The target was an amino acid-binding protein from an Alphaproteobacteria bacterium.

Target sequence: MALKFVVGLFESKGIAEDAVNRLKYEGVPATNVFVLLMHETTAGVPAAITPELAALEVDPFVVGNVRETYAPFIHNGETAVFVRAHTEDEVDVAVATIRLYAPIKIKVVATGEGAPLSHDIL

Starting nanobody, numbered sequentially along the chain: ELQLVESGGGLVQAGGSLTVSCAASGFTISDYYMHWSRQAPGKERELVATISREGVIVYADTVKGRFTISRDNAKNTLYLQMNSLKPEDTAMYYCARSLNDSDGERYWGQGTQVTVSG

Structure prediction before any mutation:
Amino acid sequence: MALKFVVGLFESKGIAEDAVNRLKYEGVPATNVFVLLMHETTAGVPAAITPELAALEVDPFVVGNVRETYAPFIHNGETAVFVRAHTEDEVDVAVATIRLYAPIKIKVVATGEGAPLSHDIL
Amino acid sequence: ELQLVESGGGLVQAGGSLTVSCAASGFTISDYYMHWSRQAPGKERELVATISREGVIVYADTVKGRFTISRDNAKNTLYLQMNSLKPEDTAMYYCARSLNDSDGERYWGQGTQVTVSG
């Protein structure tokens, strides 16, 4: 499986932090969980690399995709939680956990750089 | 055709146990996230338990330790075993399937009523 990000969009930072705490409780490593106030990101794919984005280990193409896809829901305080996932089990834990916190949206985004060429034949 | 049919609801005394079932047809339950949700009168629908395609299980805090979600893939049936029932558990219980994102197709059953007296 290619590297994926599970993304939950929440109404506020407070709700997003509650989801992060539960993700950690469910065994998601803190190093795989990232929080970003979406109003502070730029429109476009890829997202512009700000000092805040450069400090995060989230792919700017993933951030930009989420920003554009969910633009109608992003006004001021909406906050995204990004979970880096290397396996389908990790995707499942993140999706099921985020869903408990009434997210505005959930999206699973595969990274283009991580797409496996060898899965077809080799 | 796609169907989700809940059954096994009923009246039970506080502290009792009950198992509700959801028979699925038209799709294979192990290919989807399967959920139990509930809605009490005058309240919003609450997600209670989820079992993922890979068998990852997550519960709402309000039921953790008392409820057990399971599936029987051979019977294409989802279960919710409810123990130590409280009056607050009184609700219509719904089975649902989903994909792994908000834009994915989602289907709900008709529900089965669970009433906890005492």
């Amino acid at each position: 499986m290619a590297l994926k990000f599970v993304v939950g969009l929440f109404e506020s930072k407070g709700i997003a932090e509650d989801a992060v705490n539960r993700l950690k409780y469910e065994g998601v490593p803190a190093t795989n969980v990232f929080v970003l106030l979406m109003h502070e990101t730029t429109a476009g794919v890829p997202a512009a690399i700000t000092p805040e984005l450069a400090a995060l280990e989230v792919d700017p193409f993933v951030v930009g995709n989420v920003r554009e896809t969910y633009a109608p829901f992003i006004h001021n305080g909406e906050t995204a939680v990004f979970v880096r996932a290397h396996t389908e089990d990790e995707v499942d834990v993140a999706v099921a956990t985020i869903r408990l916190y009434a997210p505005i949206k959930i999206k699973v985004v595969a990274t283009g750089e991580g797409a496996p060429l060898s899965h077809d034949i080799l | 055709e796609l169907q989700l049919v809940e059954s096994g609801g009923g009246l039970v005394q506080a502290g009792g146990s009950l198992t509700v079932s959801c028979a699925a047809s038209g799709f294979t339950i192990s290919d989807y996230y399967m959920h139990w949700s509930r809605q009490a009168p005058g309240k919003e629908r609450e997600l209670v338990a989820t079992i993922s395609r890979e068998g990852v299980i997550v519960y709402a805090d309000t039921v953790k330790g008392r409820f057990t979600i399971s599936r029987d893939n051979a019977k294409n049936t989802l279960y919710l075993q409810m123990n130590s029932l409280k009056p607050e558990d009184t609700a219509m219980y719904y089975c649902a399937r989903s994909l792994n994102d908000s834009d994915g197709e989602r289907y709900w059953g008709q529900g089965t009523q669970v009433t906890v007296s005492g």

All structures and binding effects described here were computed, not measured.

## Design 1: S102D

S102D was predicted to make the binder about as sticky toward the target as before. In the binder's CDR3, S102 lay against target K105 and hydrogen-bonded to the backbone of strand residue I106. Aspartate preserved these contacts, including a backbone-to-backbone bond, and added packing against I106. The extra contact brought no clear benefit, so the starting design remained the current lead.

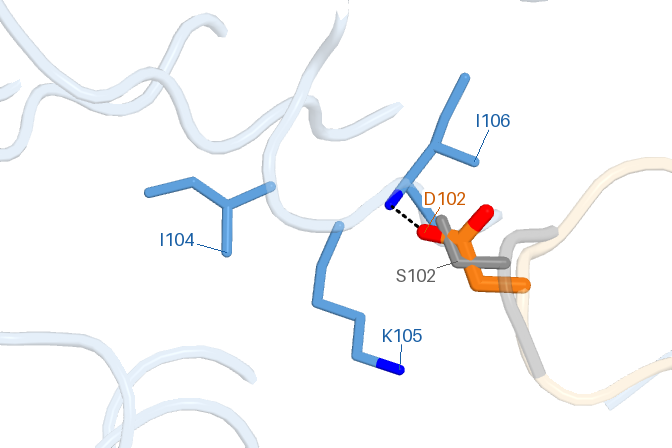
S102D beside target I104, K105 and I106, with the old side chain gray, the new one orange and target residues blue. Throughout, dashed lines are the polar contacts of just the one model drawn; the discussion ignores those that don't recur across predictions.

## Design 2: Y33F

Grafting Y33F onto the current lead greatly loosened its predicted grip. Y33, in CDR1, rested against D92 and V95 on a target helix and hydrogen-bonded to D92. The variant could not be placed reliably on the target. Because phenylalanine keeps the ring and lacks only the hydroxyl, the hydrogen bond was probably important.

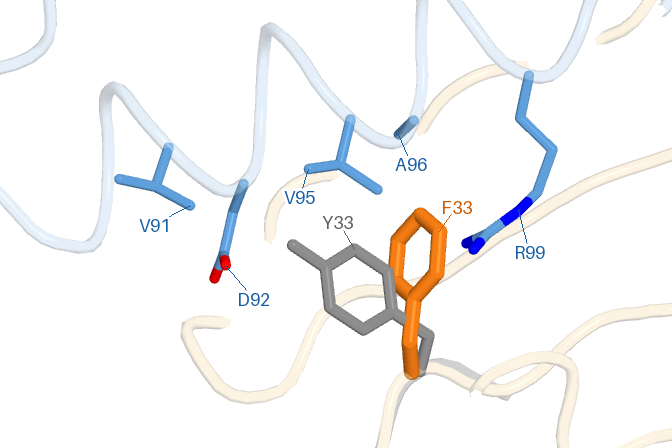
Y33F laid onto the earlier pose, near target D92, V95 and A96.

## Design 3: S102M

In the model, S102M appeared to leave the binder far worse at binding. Serine had fitted against target K105 and I106, whereas methionine gave no dependable bound structure. A long, nonpolar side chain may have been hard to accommodate where the two backbones met.

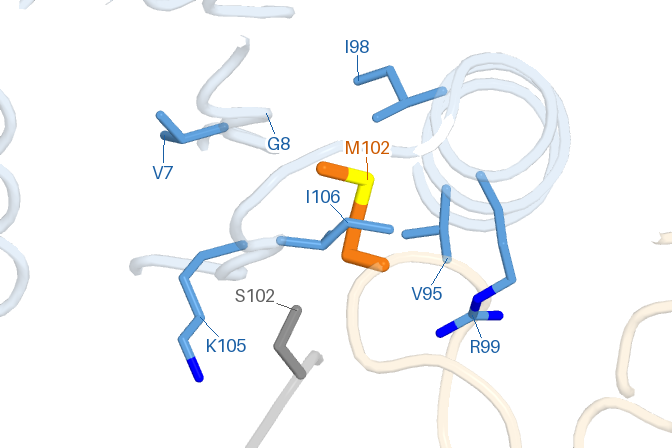
S102M laid onto the earlier pose, near target I98, R99, K105 and I106.

## Design 4: T50I

For T50I, the prediction was essentially no change in binding. T50, in CDR2, touched target A96, and isoleucine kept that contact while also reaching target R99. Both side chains branch at the beta carbon, which may explain why the exchange was tolerated. The mutation was not carried forward.

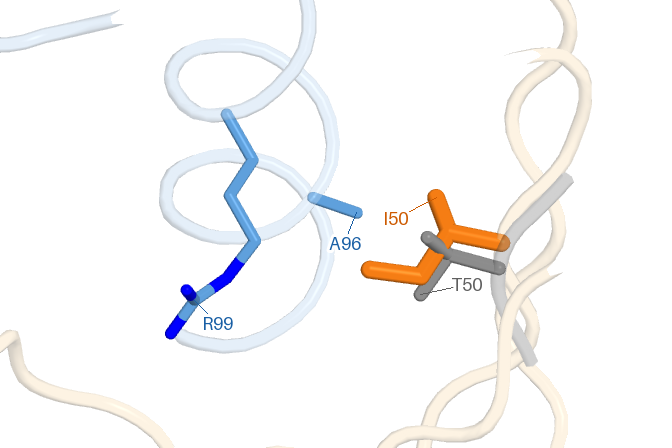
T50I with target A96 and R99.

## Design 5: S98D

With S98D, the design ranked far below the current lead in predicted binding. The binder's S98, in CDR3, had hydrogen-bonded to target R99. Aspartate could in principle form a salt bridge with that arginine, yet no convincing complex emerged. The site may have suited a small, neutral hydroxyl better than a carboxylate, which is costly to strip of water.

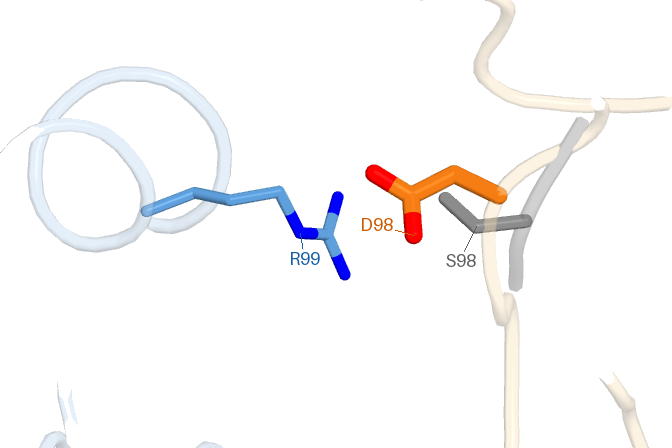
S98D laid onto the earlier pose, beside target R99.

## Design 6: H35E

Compared with the current lead, H35E was predicted to bind far worse. H35, in CDR1, had leaned against target R99, and with glutamate the binder's placement became uncertain. As at binder position 98, putting an acid near this arginine was apparently not enough to create a useful charge pair.

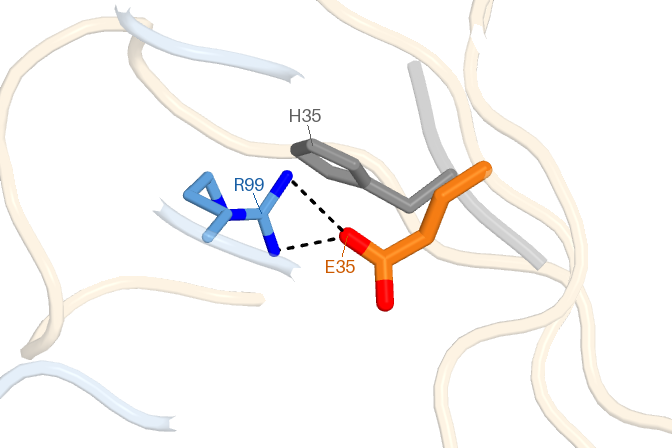
H35E beside target R99.

## Design 7: N100D

N100D made the modelled binder much less sticky toward the target. N100, in CDR3, had touched V108 on a target strand, but the variant had no trustworthy docked arrangement. Aspartate has nearly the shape of asparagine, so a charge held on a short side chain next to the nonpolar valine may have been the difficulty.

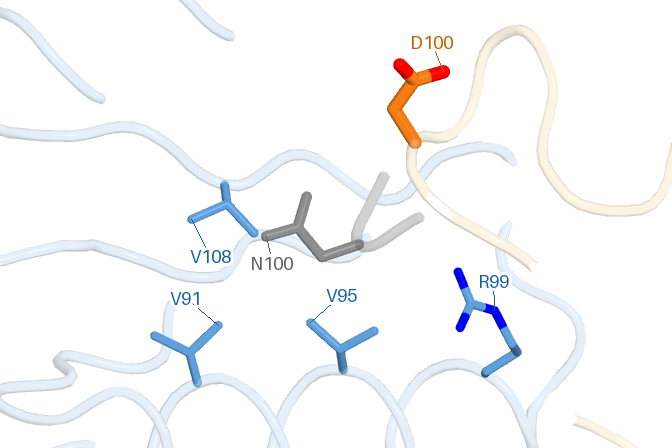
N100D laid onto the earlier pose, near target V91, V95, R99 and V108.

## Design 8: R106Q

Introducing R106Q into the current lead improved its predicted grip. The binder's R106, in CDR3, had held a positive charge close to target R99. Neutral glutamine made no lasting contact with the target, so the gain probably came from relieving repulsion. A mutation can thus help without adding an interaction. This design became the current lead.

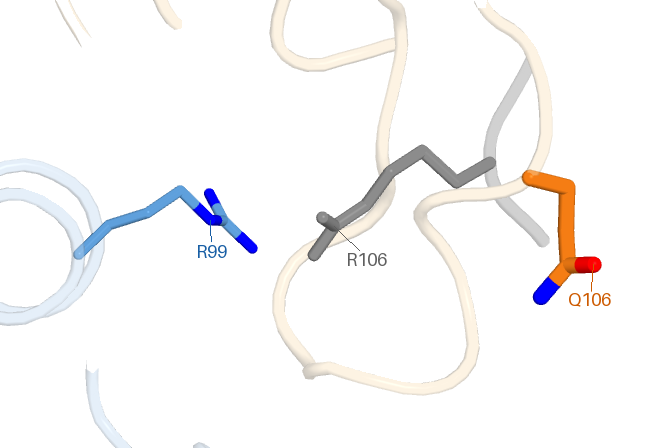
R106Q with target R99.

## Design 9: E54L and V58P

In the model, E54L and V58P together appeared to leave the binder far worse at binding. Both lay in CDR2. E54 had touched target D92, while leucine touched E88, D89 and D92 and hydrogen-bonded to D92 through its backbone. Proline kept valine's contacts with target A96 and L100, although binder V56 lost its contact with D92.

These changes did not explain so large a drop. Proline may have strained the backbone, but neither mutation was tested alone, and both were set aside.

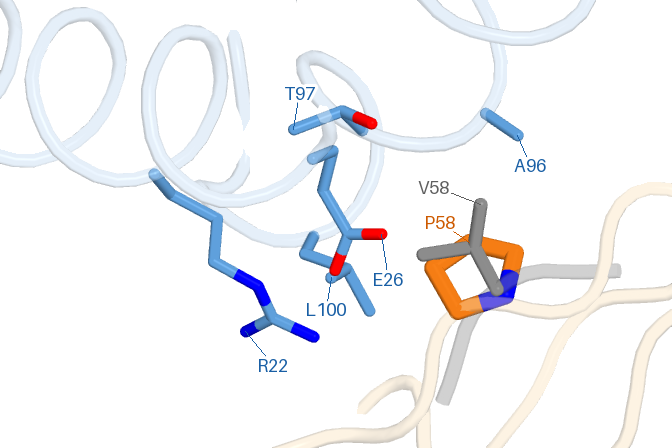
V58P among target R22, E26, A96, T97 and L100.

## Design 10: D101P and S102T

For D101P with S102T, the prediction was sharply reduced binding. The binder's D101 had only grazed target R99, I106, K107 and H119, while its neighbor S102 bonded to the backbone of target I106. The double mutant had no well-defined position on the target. Either proline's rigidity or threonine's branching could have disturbed this stretch of CDR3.

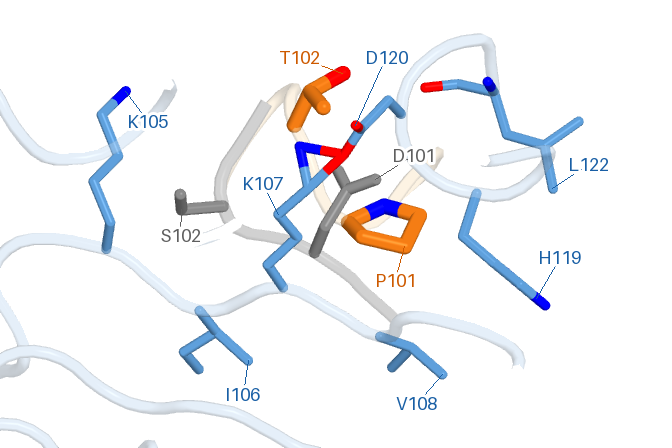
D101P and S102T laid onto the earlier pose, near target K105, I106, K107 and H119.

## Design 11: N100E and S102D

With N100E and S102D, the design ranked above the current lead in predicted binding. Binder N100 had touched target V95 and V108. Glutamate kept the V108 contact and came near the like-charged target E88. Binder D102 again preserved the backbone pairing and added packing against target I106, while binder H35 lost contact with target R99.

The contacts offered no clear reason for the gain. S102D alone had been neutral in the starting design, which pointed to N100E or to the combination. The contrast with N100D suggested that glutamate's extra methylene let its charge sit in a more tolerable place. Both mutations joined R106Q in the current lead.

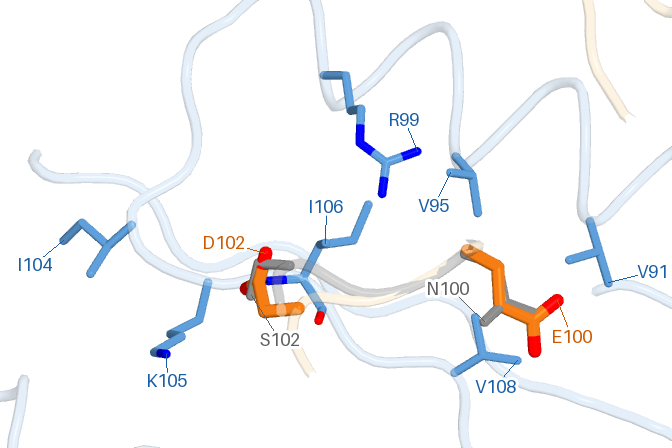
N100E and S102D with target V95, K105, I106 and V108.

## Design 12: Y59H and D102N

The design carrying Y59H and D102N was predicted to bind about as well as the current lead. Binder position 59, in CDR2, hydrogen-bonded to target R22 through its backbone, and histidine did so just as tyrosine had. N102 stayed against target K105 and bonded to the backbones of I104 and I106, but gave up aspartate's packing and backbone pairing with I106.

Elsewhere, binder H35 regained target R99, binder D103 formed a salt bridge with target K105, and binder D101 lost contact with target K107. Gains and losses may have cancelled, and neither mutation was kept.

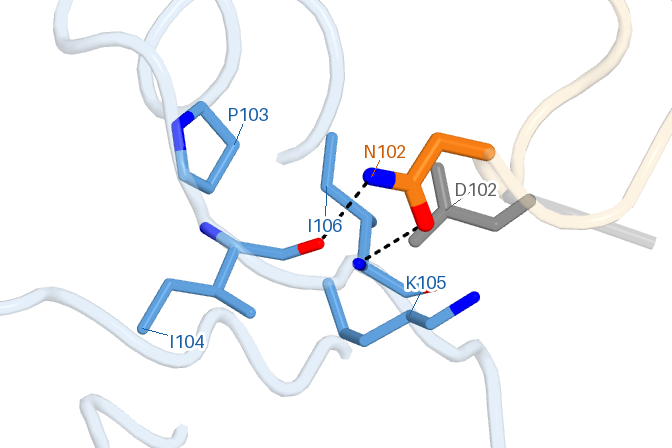
D102N with target P103, I104, K105 and I106.

## Design 13: D101P

D101P alone was predicted to render the binder far less sticky. In the current lead, D101 rested against target K107, and with proline no reliable complex was found. Proline removes the negative charge and restricts the backbone, either of which could have mattered. In this background, the drop did not require the S102T of design 10.

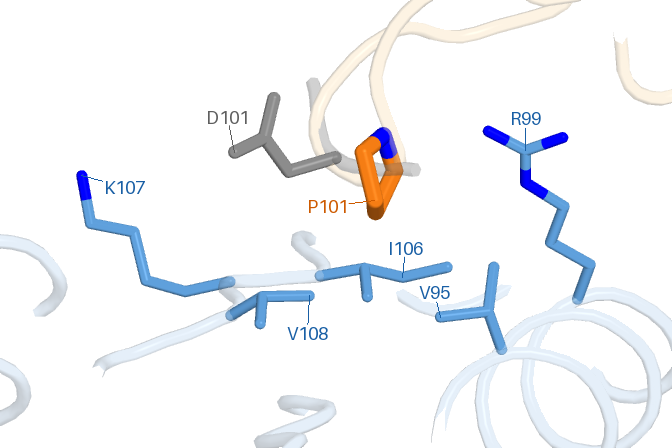
D101P near target R99, I106, K107 and V108.

## Design 14: D101M

Placing D101M in the current lead greatly weakened its computed grip. Aspartate had lain against target K107, but the methionine variant could not be docked with any certainty. Since a flexible replacement fared as poorly as proline, rigidity was unlikely to be the whole explanation. A short, acidic side chain seemed better suited beside the lysine.

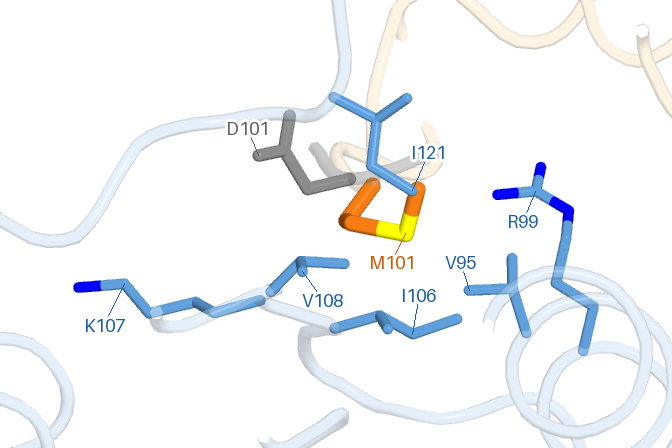
D101M near target R99, I106, K107 and I121.

## Design 15: Y33Q

In the model, Y33Q appeared to make the nanobody a far poorer binder. Tyrosine's contacts with target D92 and V95 disappeared, and the binder sat differently, with glutamine hydrogen-bonded to the backbone of target R99. Taken with Y33F, this suggested that neither a ring nor a polar group sufficed alone. Tyrosine supplied both.

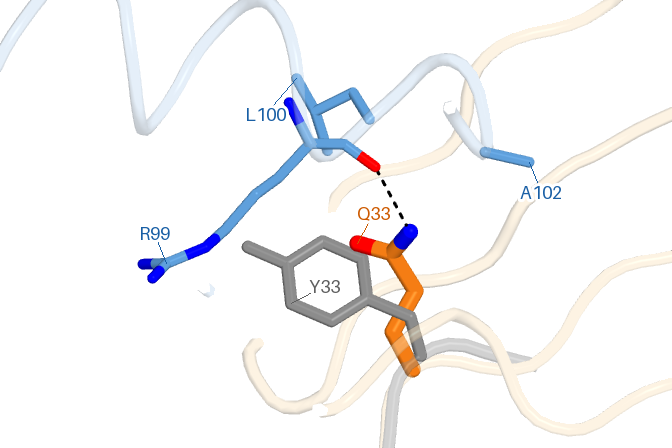
Y33Q near target R99, L100 and A102, with the old binder laid onto the new pose.

## Design 16: S52N and D102L

For S52N with D102L, the prediction was a large loss of binding. S52, in CDR2, had touched and hydrogen-bonded to target D92, while binder D102 lay along target K105 and I106. No credible bound arrangement remained. Leucine may have shared methionine's difficulty at position 102, but asparagine could also have crowded D92, and the effects could not be separated.

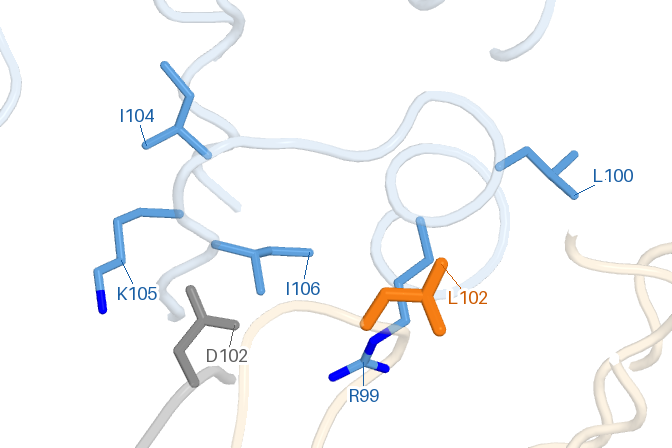
D102L laid onto the earlier pose, near target R99, I104, K105 and I106.

## Design 17: E54R

With E54R, the design ranked above the current lead in predicted binding. Binder E54 had faced an acidic patch on the target helix, touching D92 and lying close to the like charge of D89. Arginine packed against target E88 and D92 and formed salt bridges with them. Exchanging repulsion for attraction apparently outweighed the loss of a salt bridge between binder R53 and target D92. The mutation was carried into the current lead.

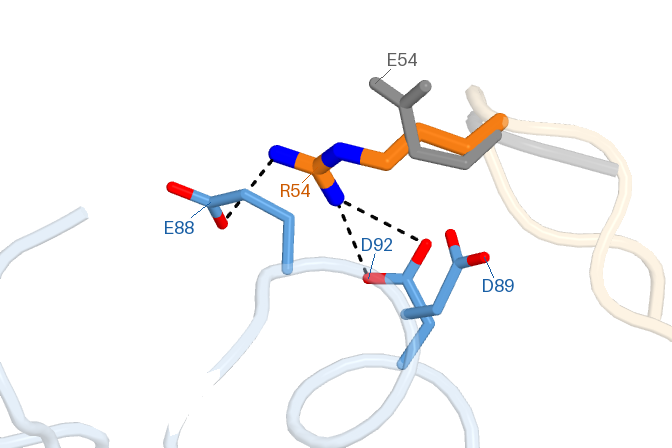
E54R with target E88, D89 and D92.

## Design 18: T50D

Against the current lead, T50D was predicted to bind worse. Aspartate kept threonine's contact with target A96 and gained a salt bridge to target R99, but binder K64 lost its salt bridge to target E26. Given that isoleucine had been tolerated here, the cost of burying a charge may also have exceeded the value of the new pairing. Threonine was retained.

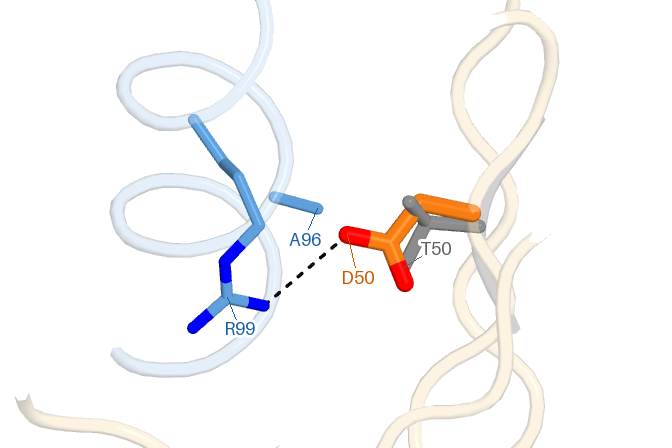
T50D with target A96 and R99.

## What the target wants from a binder

The best design was design 17, which carried E54R, N100E, S102D and R106Q. It was predicted to bind far better than the starting nanobody, and its interface was modelled with confidence.

Final sequence: ELQLVESGGGLVQAGGSLTVSCAASGFTISDYYMHWSRQAPGKERELVATISRRGVIVYADTVKGRFTISRDNAKNTLYLQMNSLKPEDTAMYYCARSLEDDDGEQYWGQGTQVTVSG

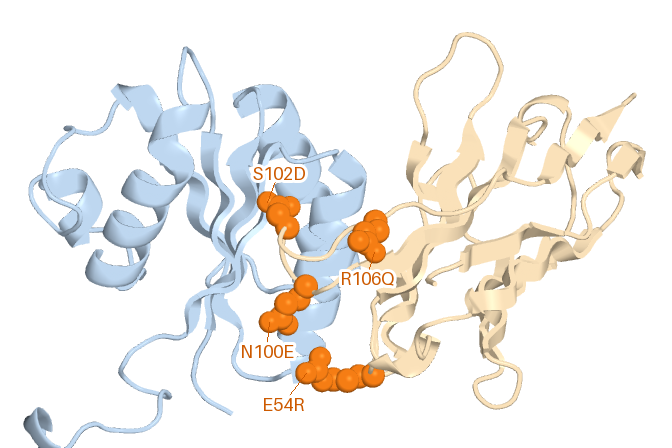
The final complex, with the target pale blue, the binder pale orange and the side chains that differ from the start as orange spheres.

Along the target helix from E88 to L100, the predictions favored tyrosine at binder position 33, combining packing with a hydrogen bond to D92, and arginine at 54, facing the acidic patch. Position 50 accepted uncharged threonine or isoleucine. Binder S52 also bonded to D92, while L47, V56 and V58 supplied nonpolar packing, and Y59, D61 and K64 met the target's R22, Y25 and E26 patch. None of these supporting residues was tested alone.

Near target R99, the predictions favored keeping binder H35 and S98 and having neutral glutamine at 106. Along the target strand, they favored glutamate at binder position 100, tested only with D102, aspartate at 101, and a small polar residue at 102 that bonded to the backbone of target I106.

They argued against replacing binder Y33, adding acids at 35, 50 or 98, placing aspartate at 100, using proline at 101, or putting long nonpolar side chains at 101 or 102. Matching charges improved predicted binding at the acidic patch, but around target R99, removing a like charge helped where adding an opposite one did not.